Target, a pentapeptide repeat-containing protein from Pseudomonadota: MPRRRPALADLANADLSGADLTGAKLARADLRHANLTGAKLTSADLDGARMSTAFMGGTRLEGASLRGTDLSFVRAAKARFDRSDMTAATLEKALLKGASFQDARFINTDLMEAKFYEADLERAVMDGVQLRFAVFQDAWMKDCRGCPTHWQNGDTVWQTEERERQRNQ

Starting binder: MSNDFWNPGDPMVRLQIEAFQEDLEDARANGDPELKERFLEKTKEYIGEFIEFLEKNGYPEEYIETLKALLQ

Predicted starting complex, target first:
């Protein structure tokens, strides 16, 4: 791949488990179905990457740029997205149990049917997100701007302004 | 007992096959008819992409046959 733009890497189905990809330039890379379990993608550029159905358990994405990234159907339990930018990304049906999103940005992000069980959303920002059928059971949302705090008991996003009172008990 | 960690391709392929099976089962259990249809179709699209990868790279036909059965 000897181009000025190395960003169109074809890594579909690649086994990158445990790989050190810190700061990697993977904009618009094809990572569909890849195994990124435990990989370090800290500060990587993944803008526009295709990562649908990737295995991302425990993947380190702190400070990564994920603008416009397709993370649909990812299996990302305990992945660390702290300080990441997911502007215009899709996380449709993503499995994010116990994942960390401290200081992450969800700007115009598609979270349809995303599962944030036990996720840490402390100080995250959500603005213009699609939350249809997303689940936030047991999620931690201290100082989250725009988080759907009334959803922490497992209810879907559309049901529950009246549930706001219950989250303080 | 297995050589899975010396042949990471096969264990990874089996893991992905199992994950697709779980995705289909989860989609079929969805009580919302529109979501059920949507997620079945998306999962079948992803399965088709994976079949093409396996065919292109000469993986055992057993894996391909297993995945093709899931598209029915």
């Amino acid at each position: 791949m000897p181009r000025r733009r190395p960003a169109l890497a074809d890594l579909a189905n690649a086994d990158l488990s445990g790989a050190d990809l810190t700061g990697a330039k993977l904009a618009r890379a094809d990572l569909r179905h890849a195994n990124l379990t435990g990989a370090k993608l800290t500060s990587a550029d993944l803008d526009g990457a295709r990562m649908s159905t990737a295995f991302m358990g425990g993947t380190r994405l702190e400070g990564a740029s994920l603008r416009g990234t397709d993370l649909s159907f990812v299996r990302a339990a305990k992945a660390r997205f702290d300080r990441s930018d997911m502007t215009a990304a899709t996380l449709e049906k993503a499995l994010l149990k116990g994942a960390s999103f401290q200081d992450a940005r969800f700007i115009n992000t598609d979270l349809m049917e995303a599962k944030f069980y036990e996720a840490d959303l402390e100080r995250a920002v959500m603005d213009g997100v699609q939350l249809r059928f997303a689940v936030f059971q047991d999620a931690w949302m201290k100082d989250c701007r725009g988080c759907p705090t009334h959803w922490q008991n497992g209810d879907t996003v559309w049901q529950t302004e009246e549930r706001e009172r219950q989250r303080n008990q | 007992m297995s050589n899975d960690f010396w042949n990471p391709g096969d264990p990874m392929v089996r893991l992905q096959i199992e994950a697709f099976q779980e995705d289909l089962e989860d989609a079929r259990a969805n009580g919302d008819p529109e979501l059920k249809e949507r997620f079945l179709e998306k999962t079948k699209e992803y399965i088709g992409e994976f079949i093409e990868f396996l065919e292109k790279n000469g993986y055992p036909e057993e894996y391909i046959e297993t995945l093709k059965a899931l598209l029915q």

Every structure and binding effect described here is a computational prediction, not a measurement.

## Mutant 1

What does P8Y+D32G+F53D do to the starting binder?

Prediction: Computed binding goes down sharply, and no reliable bound arrangement emerges. In the starting binder, F53 on helix 2 rests against target N13, while loop residues P8 and D32 make little or no contact. Aspartate may be a poor substitute for that ring, though the loop changes could also alter backbone flexibility. The starting design remains the current lead.

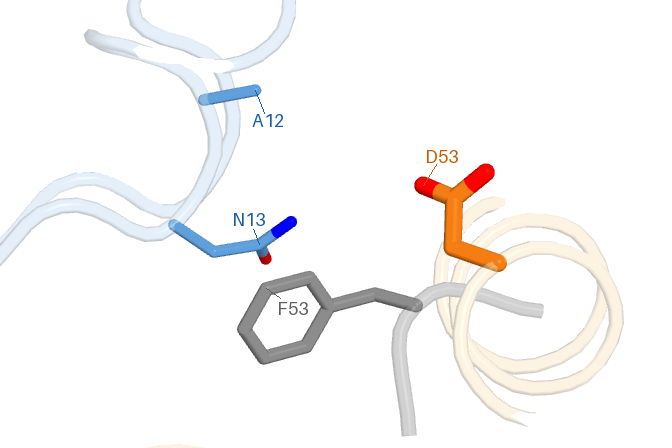
Binder change F53D beside target A12 and N13, with the old side chain gray, the new one orange and target residues blue. Only one of the repeated predictions is pictured each time, with dashes for its possible hydrogen bonds; only those that persist from model to model count as bonds in the text.

## Mutant 2

How does helix 2 fare with the smaller, polar side chains of R38S+F50T?

Prediction: The result is a large predicted loss, with the binder's placement uncertain. In the current lead, R38 forms a salt bridge with target E92, and F50 lies against target N13 and H33. Serine has no charge and threonine no ring, so either change could be responsible.

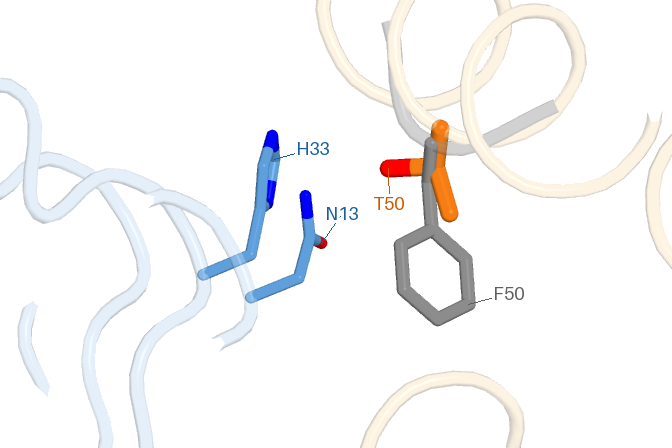
F50T, overlaid on the earlier design's pose, with target N13 and H33.

## Mutant 3

What if charge and rings are redistributed along helix 2 by R38W+Y46R+F53Y?

Prediction: Predicted binding is greatly reduced, leaving no dependable model of the complex. Tryptophan cannot reproduce the salt bridge to target E92, and arginine puts a flexible, charged chain where binder Y46 meets target S52, T53 and F73. Both are plausible costs, but neither can be separated from F53Y.

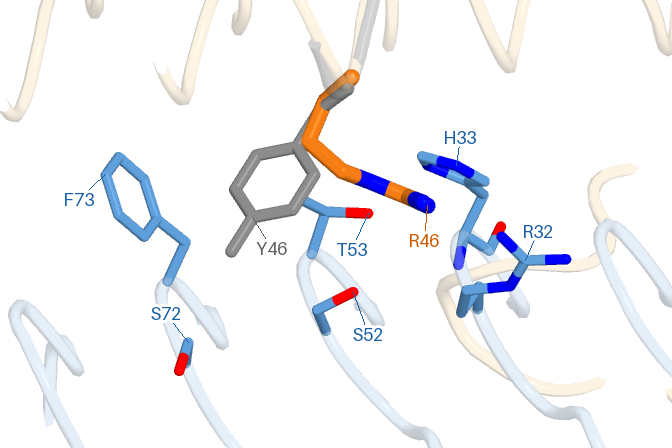
Y46R, placed on the earlier pose, among target R32, H33, S52, T53, S72 and F73.

## Mutant 4

What follows from E49Q, which turns an acid into an amide?

Prediction: This is computed to be strongly unfavorable, and the binder finds no convincing position. Binder E49, on helix 2, makes a salt bridge with target R32 and a hydrogen bond to target H33. Glutamine has a similar size and can still hydrogen-bond, which suggests that the negative charge is what matters.

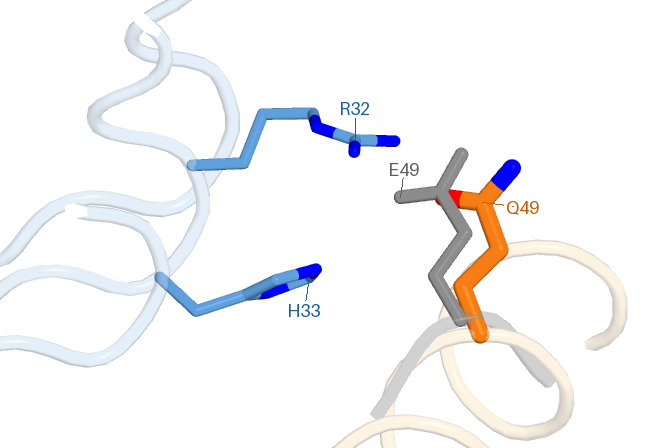
E49Q, superimposed on the earlier pose, near target R32 and H33.

## Mutant 5

How does helix 1 respond to M12Y?

Prediction: Computed binding goes up sharply. Binder M12 simply touches target N13, A14, D15 and N35, whereas Y12 hydrogen-bonds to the backbone of target H33 and A34 and sits against N35 and F55. A rigid ring with a hydroxyl tip probably suits this mix of aromatic surface and exposed backbone. Binder Y46 and E49 also gain packing against target H33. This mutant becomes the current lead.

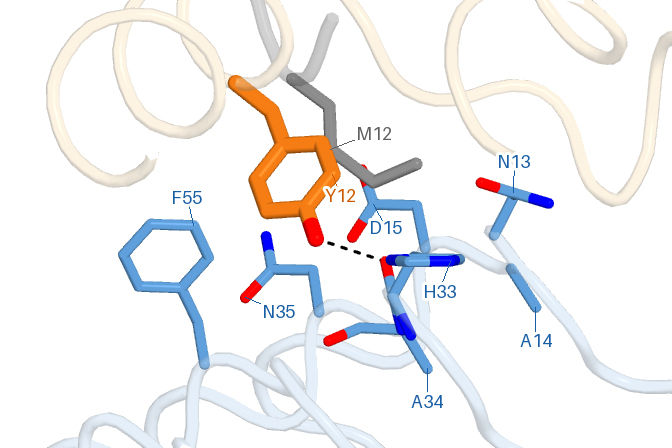
M12Y with target N13, A14, D15, H33, A34, N35 and F55.

## Mutant 6

Where does Y12F+A19L+L35M take the current lead?

Prediction: It brings a large predicted loss, with no trustworthy bound structure. Phenylalanine lacks the hydroxyl that binder Y12 offers the backbone of target H33 and A34. The other changes may also disturb the fit, since binder A19 meets target F55 and binder L35 meets target M112 and F133.

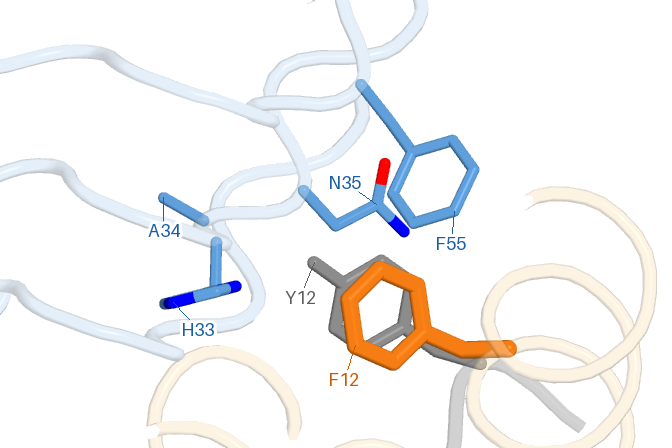
Y12F beside target H33, A34, N35 and F55.

## Mutant 7

What is the effect of P8S+F39R?

Prediction: Predicted binding is much reduced. Binder F39, on helix 2, spans target F73, E92, K93 and E113. Arginine gains a salt bridge to E113 but leaves F73 and E92, and binder N30 loses its hydrogen bond to target E113. The new charge pair apparently cannot replace broad ring packing, although P8S, which ends a faint contact with target N13 and D15, may contribute.

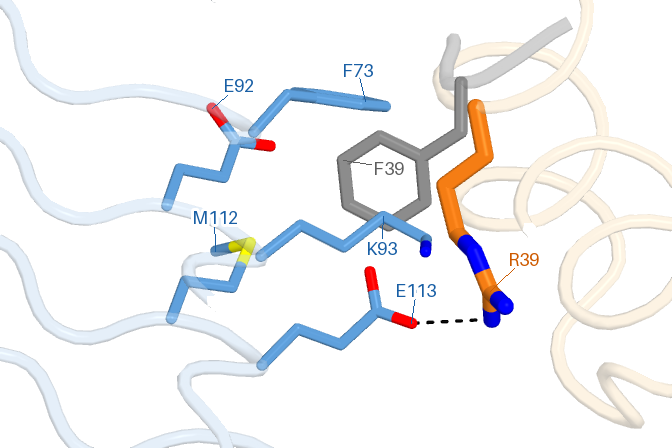
F39R among target F73, E92, K93, M112 and E113.

## Mutant 8

What happens when Q16Y+A19I+Y46F alters both helices?

Prediction: Computed binding goes far down, and the binder cannot be placed reliably. In the current lead, Q16 hydrogen-bonds to target R75 and the T53 backbone, and both Q16 and A19 touch target F55. Bulkier residues might crowd that patch. The cost of removing the hydroxyl from binder Y46, if any, is unresolved.

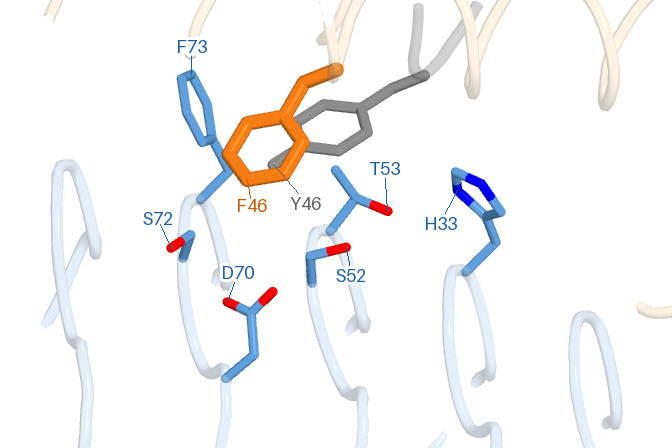
Y46F with target H33, S52, T53, D70, S72 and F73.

## Mutant 9

What does D4L+W6Y do in the binder's N-terminal loop?

Prediction: Predicted binding is improved. Binder W6 leans on target L11 and A14, while Y6 instead makes a main-chain hydrogen bond with the backbone of target D15. Perhaps the smaller ring lets the two backbones align. Position 4 has no lasting contact before or after, but an indirect role is possible. Both changes enter the current lead.

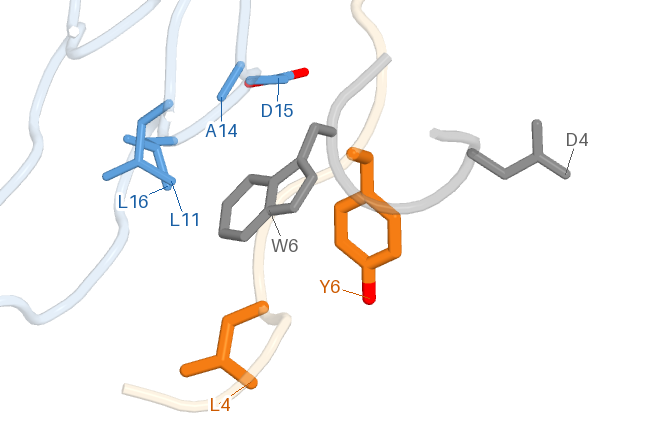
W6Y and D4L near target L11, A14, D15 and L16.

## Mutant 10

How does helix 1 fare with the nonpolar pair Q16M+D23I?

Prediction: The pair is computed to be highly unfavorable and yields no clear binding geometry. Binder Q16 hydrogen-bonds to target T53 and R75, while binder D23 forms a salt bridge with R75 and touches target F73. Neither replacement can supply those polar interactions, which probably leaves R75 short of partners.

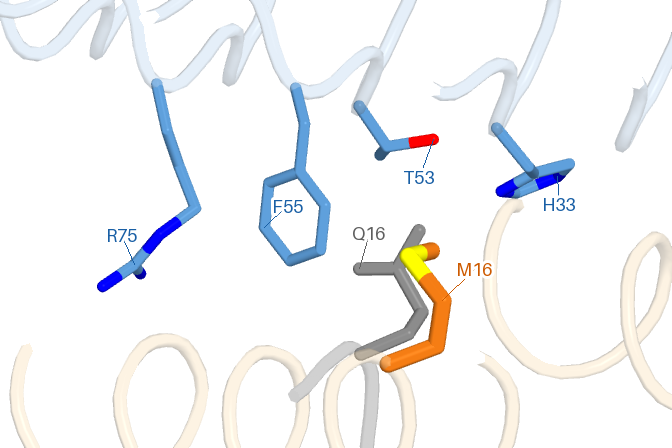
Q16M beside target H33, T53, F55 and R75.

## Mutant 11

What comes of replacing two phenylalanines through F5L+F53Y?

Prediction: A large predicted loss follows. Binder F5 lies against target L11 and L16, but L5 holds no stable contact. The hydrogen bonds from binder Y6 to target D15 and from binder Y12 to target A34 also disappear. Since Y53 still touches target N13, a loosened N-terminal loop seems the likelier cause.

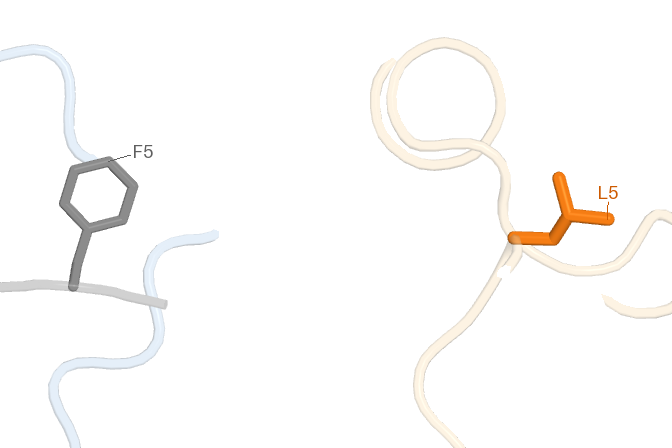
F5L, with the old binder laid onto the new pose and no target residue near enough to draw.

## Mutant 12

Which way does D23Q+Y46W move computed binding?

Prediction: It goes down steeply. Binder W46 keeps the tyrosine's neighbors and adds a hydrogen bond to target S52, while binder Q23 trades the salt bridge with target R75 for a hydrogen bond. Binder Q16 also loses its bond to target T53, and binder K42 leaves target F73. The missing charge, the larger ring or both may outweigh the added bond.

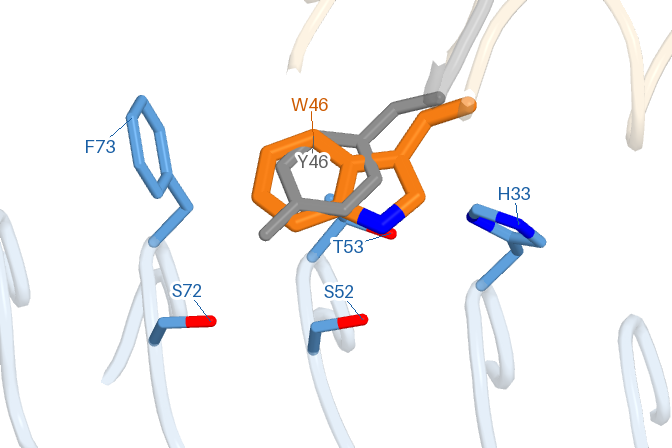
Y46W among target H33, S52, T53, S72 and F73.

## Mutant 13

What if Y12L+L15F moves an aromatic ring one turn along helix 1?

Prediction: Predicted binding is heavily reduced. Binder L12 still touches target N35 and F55 but cannot hydrogen-bond to the H33 and A34 backbone. Binder F15 reaches target R75 as well as F55, yet binder F5 and Y6 lose their contacts. Extra packing seems not to compensate for the lost bonds and loop contacts.

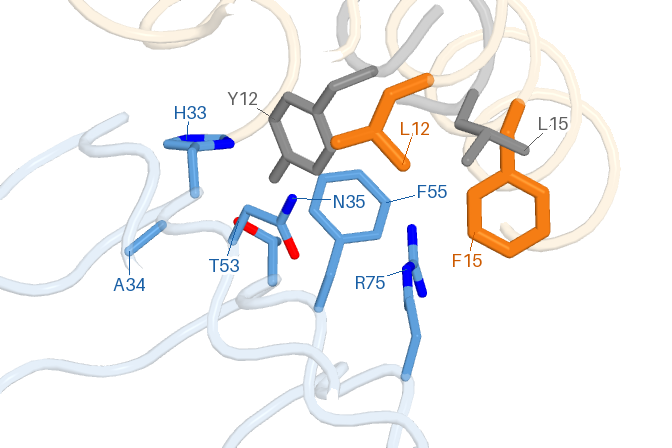
Y12L and L15F with target H33, A34, N35, T53, F55 and R75.

## Mutant 14

How does the single change D26W, on helix 1, turn out?

Prediction: There is a large predicted loss, and the complex is no longer well defined. Binder D26 only grazes target K93 in the current lead, so its contacts do not explain the result. Tryptophan may be too bulky, or the negative charge may help at a distance.

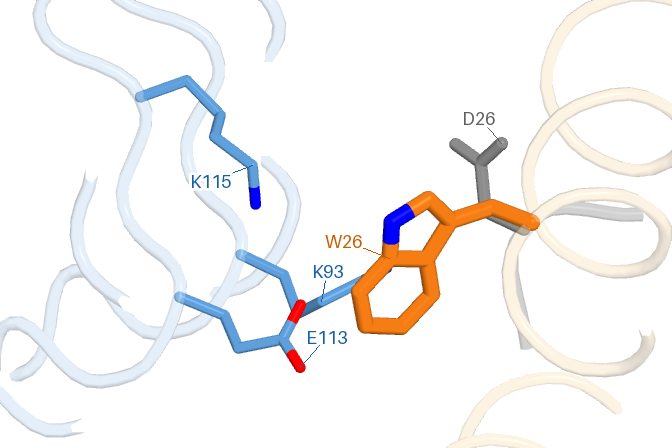
D26W, overlaid on the earlier pose, near target K93, E113 and K115.

## Mutant 15

What do the branched side chains of F5I+Y12T do in place of rings?

Prediction: They are computed to be very unfavorable. Binder I5 does not keep the contacts with target L11 and L16. Binder T12 touches target N13 and N35 but gives up F55 and both backbone hydrogen bonds, and binder Y6 loses its bond to target D15. Both replacements may lack the reach of the rings.

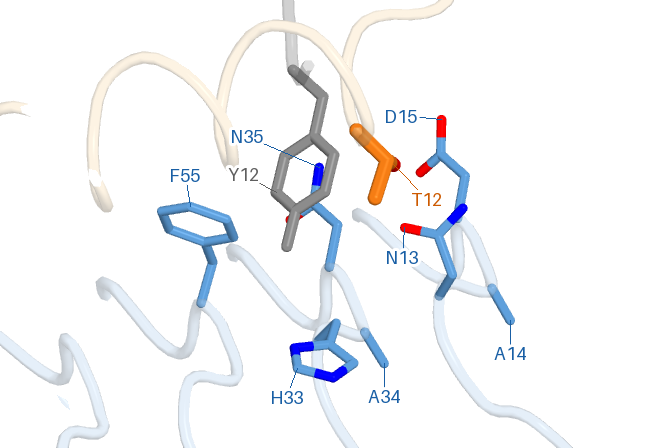
Y12T beside target N13, A14, D15, H33, A34, N35 and F55.

## Mutant 16

What results from N3K+Q16K+T43V?

Prediction: The three together give a predicted gain. Binder K16 keeps the contacts with target F55 and the T53 backbone, drops the hydrogen bond to R75, and adds bonds to H33 and T53. Nearby, binder A19 now engages target R75, and binder F20 meets target H33. On helix 2, V43 settles against target F73, which threonine only brushes, while K3 makes no lasting contact. Lysine's reach at 16 and valine's nonpolar surface may both help. All three changes join the current lead.

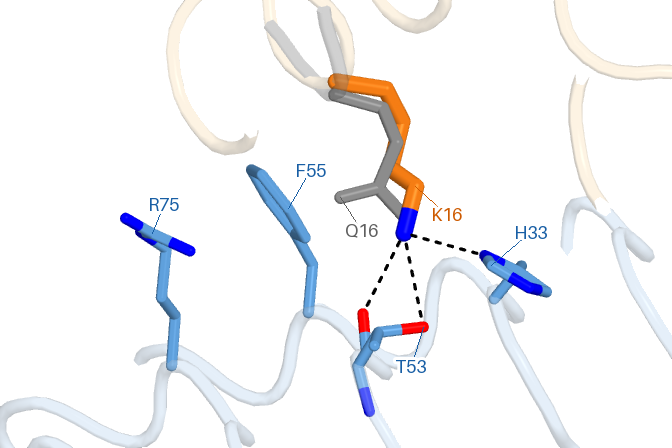
Q16K with target H33, T53, F55 and R75.

## Mutant 17

How does S2A+K16M compare with the current lead?

Prediction: Computed binding goes down substantially. Binder M16 still lies against target H33 and F55, but the hydrogen bonds to H33 and T53 vanish, and binder F20 leaves H33. Position 2 has no persistent contact in either form, so the loss of lysine's polar tip is the more plausible cause.

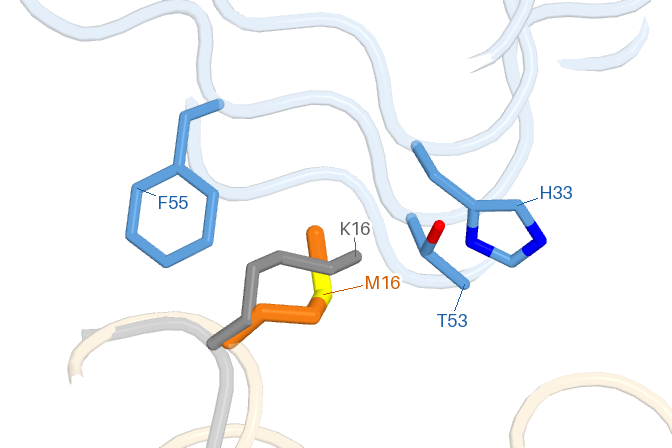
K16M beside target H33, T53 and F55.

## What the target wants

The best design overall is mutant 16, which carries N3K+D4L+W6Y+M12Y+Q16K+T43V and shows a large predicted gain over the start.

Its sequence: MSKLFYNPGDPYVRLKIEAFQEDLEDARANGDPELKERFLEKVKEYIGEFIEFLEKNGYPEEYIETLKALLQ

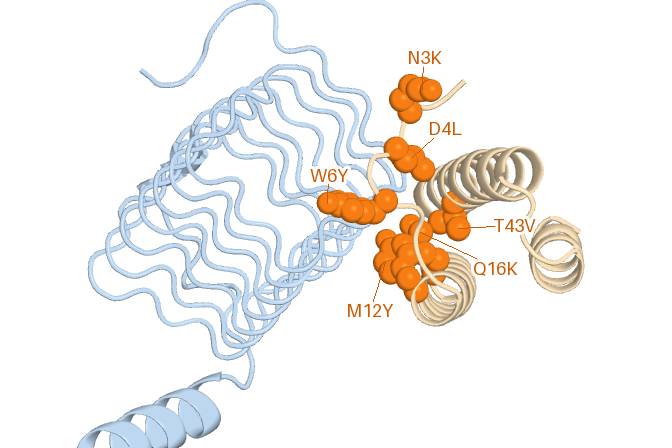
The whole final complex, with the target pale blue, the binder pale orange and side chains that differ from the start as orange spheres.

On binder helix 1, the predictions favor side chains that both pack and hydrogen-bond. Tyrosine at 12, supported by a single change, reaches the backbone of target H33 and A34. Lysine at 16 bonds to target H33 and T53, and both residues rest on target F55.

The favored design also sets aromatic rings against the target's loops: binder F5 on target L11, binder F39 and Y46 around target F73, binder F50 on target H33, and binder F53 on target N13. Binder V43 adds nonpolar packing, and binder Y6 adds a backbone bond to target D15.

Complementary charges complete the modelled interface. Binder E49 pairs with target R32, binder E22 and D23 with target R75, binder D26 with target K93, binder D32 with target R132, and binder R38 and K42 with target E92.

The predictions argue most directly against neutralizing binder E49 or placing tryptophan at 26. With less certainty, because the changes come in combinations, they also disfavor replacing Y12, putting methionine at 16, enlarging A19, removing the charge at 23 or 38, and giving up the rings at 5, 39, 46, 50 or 53.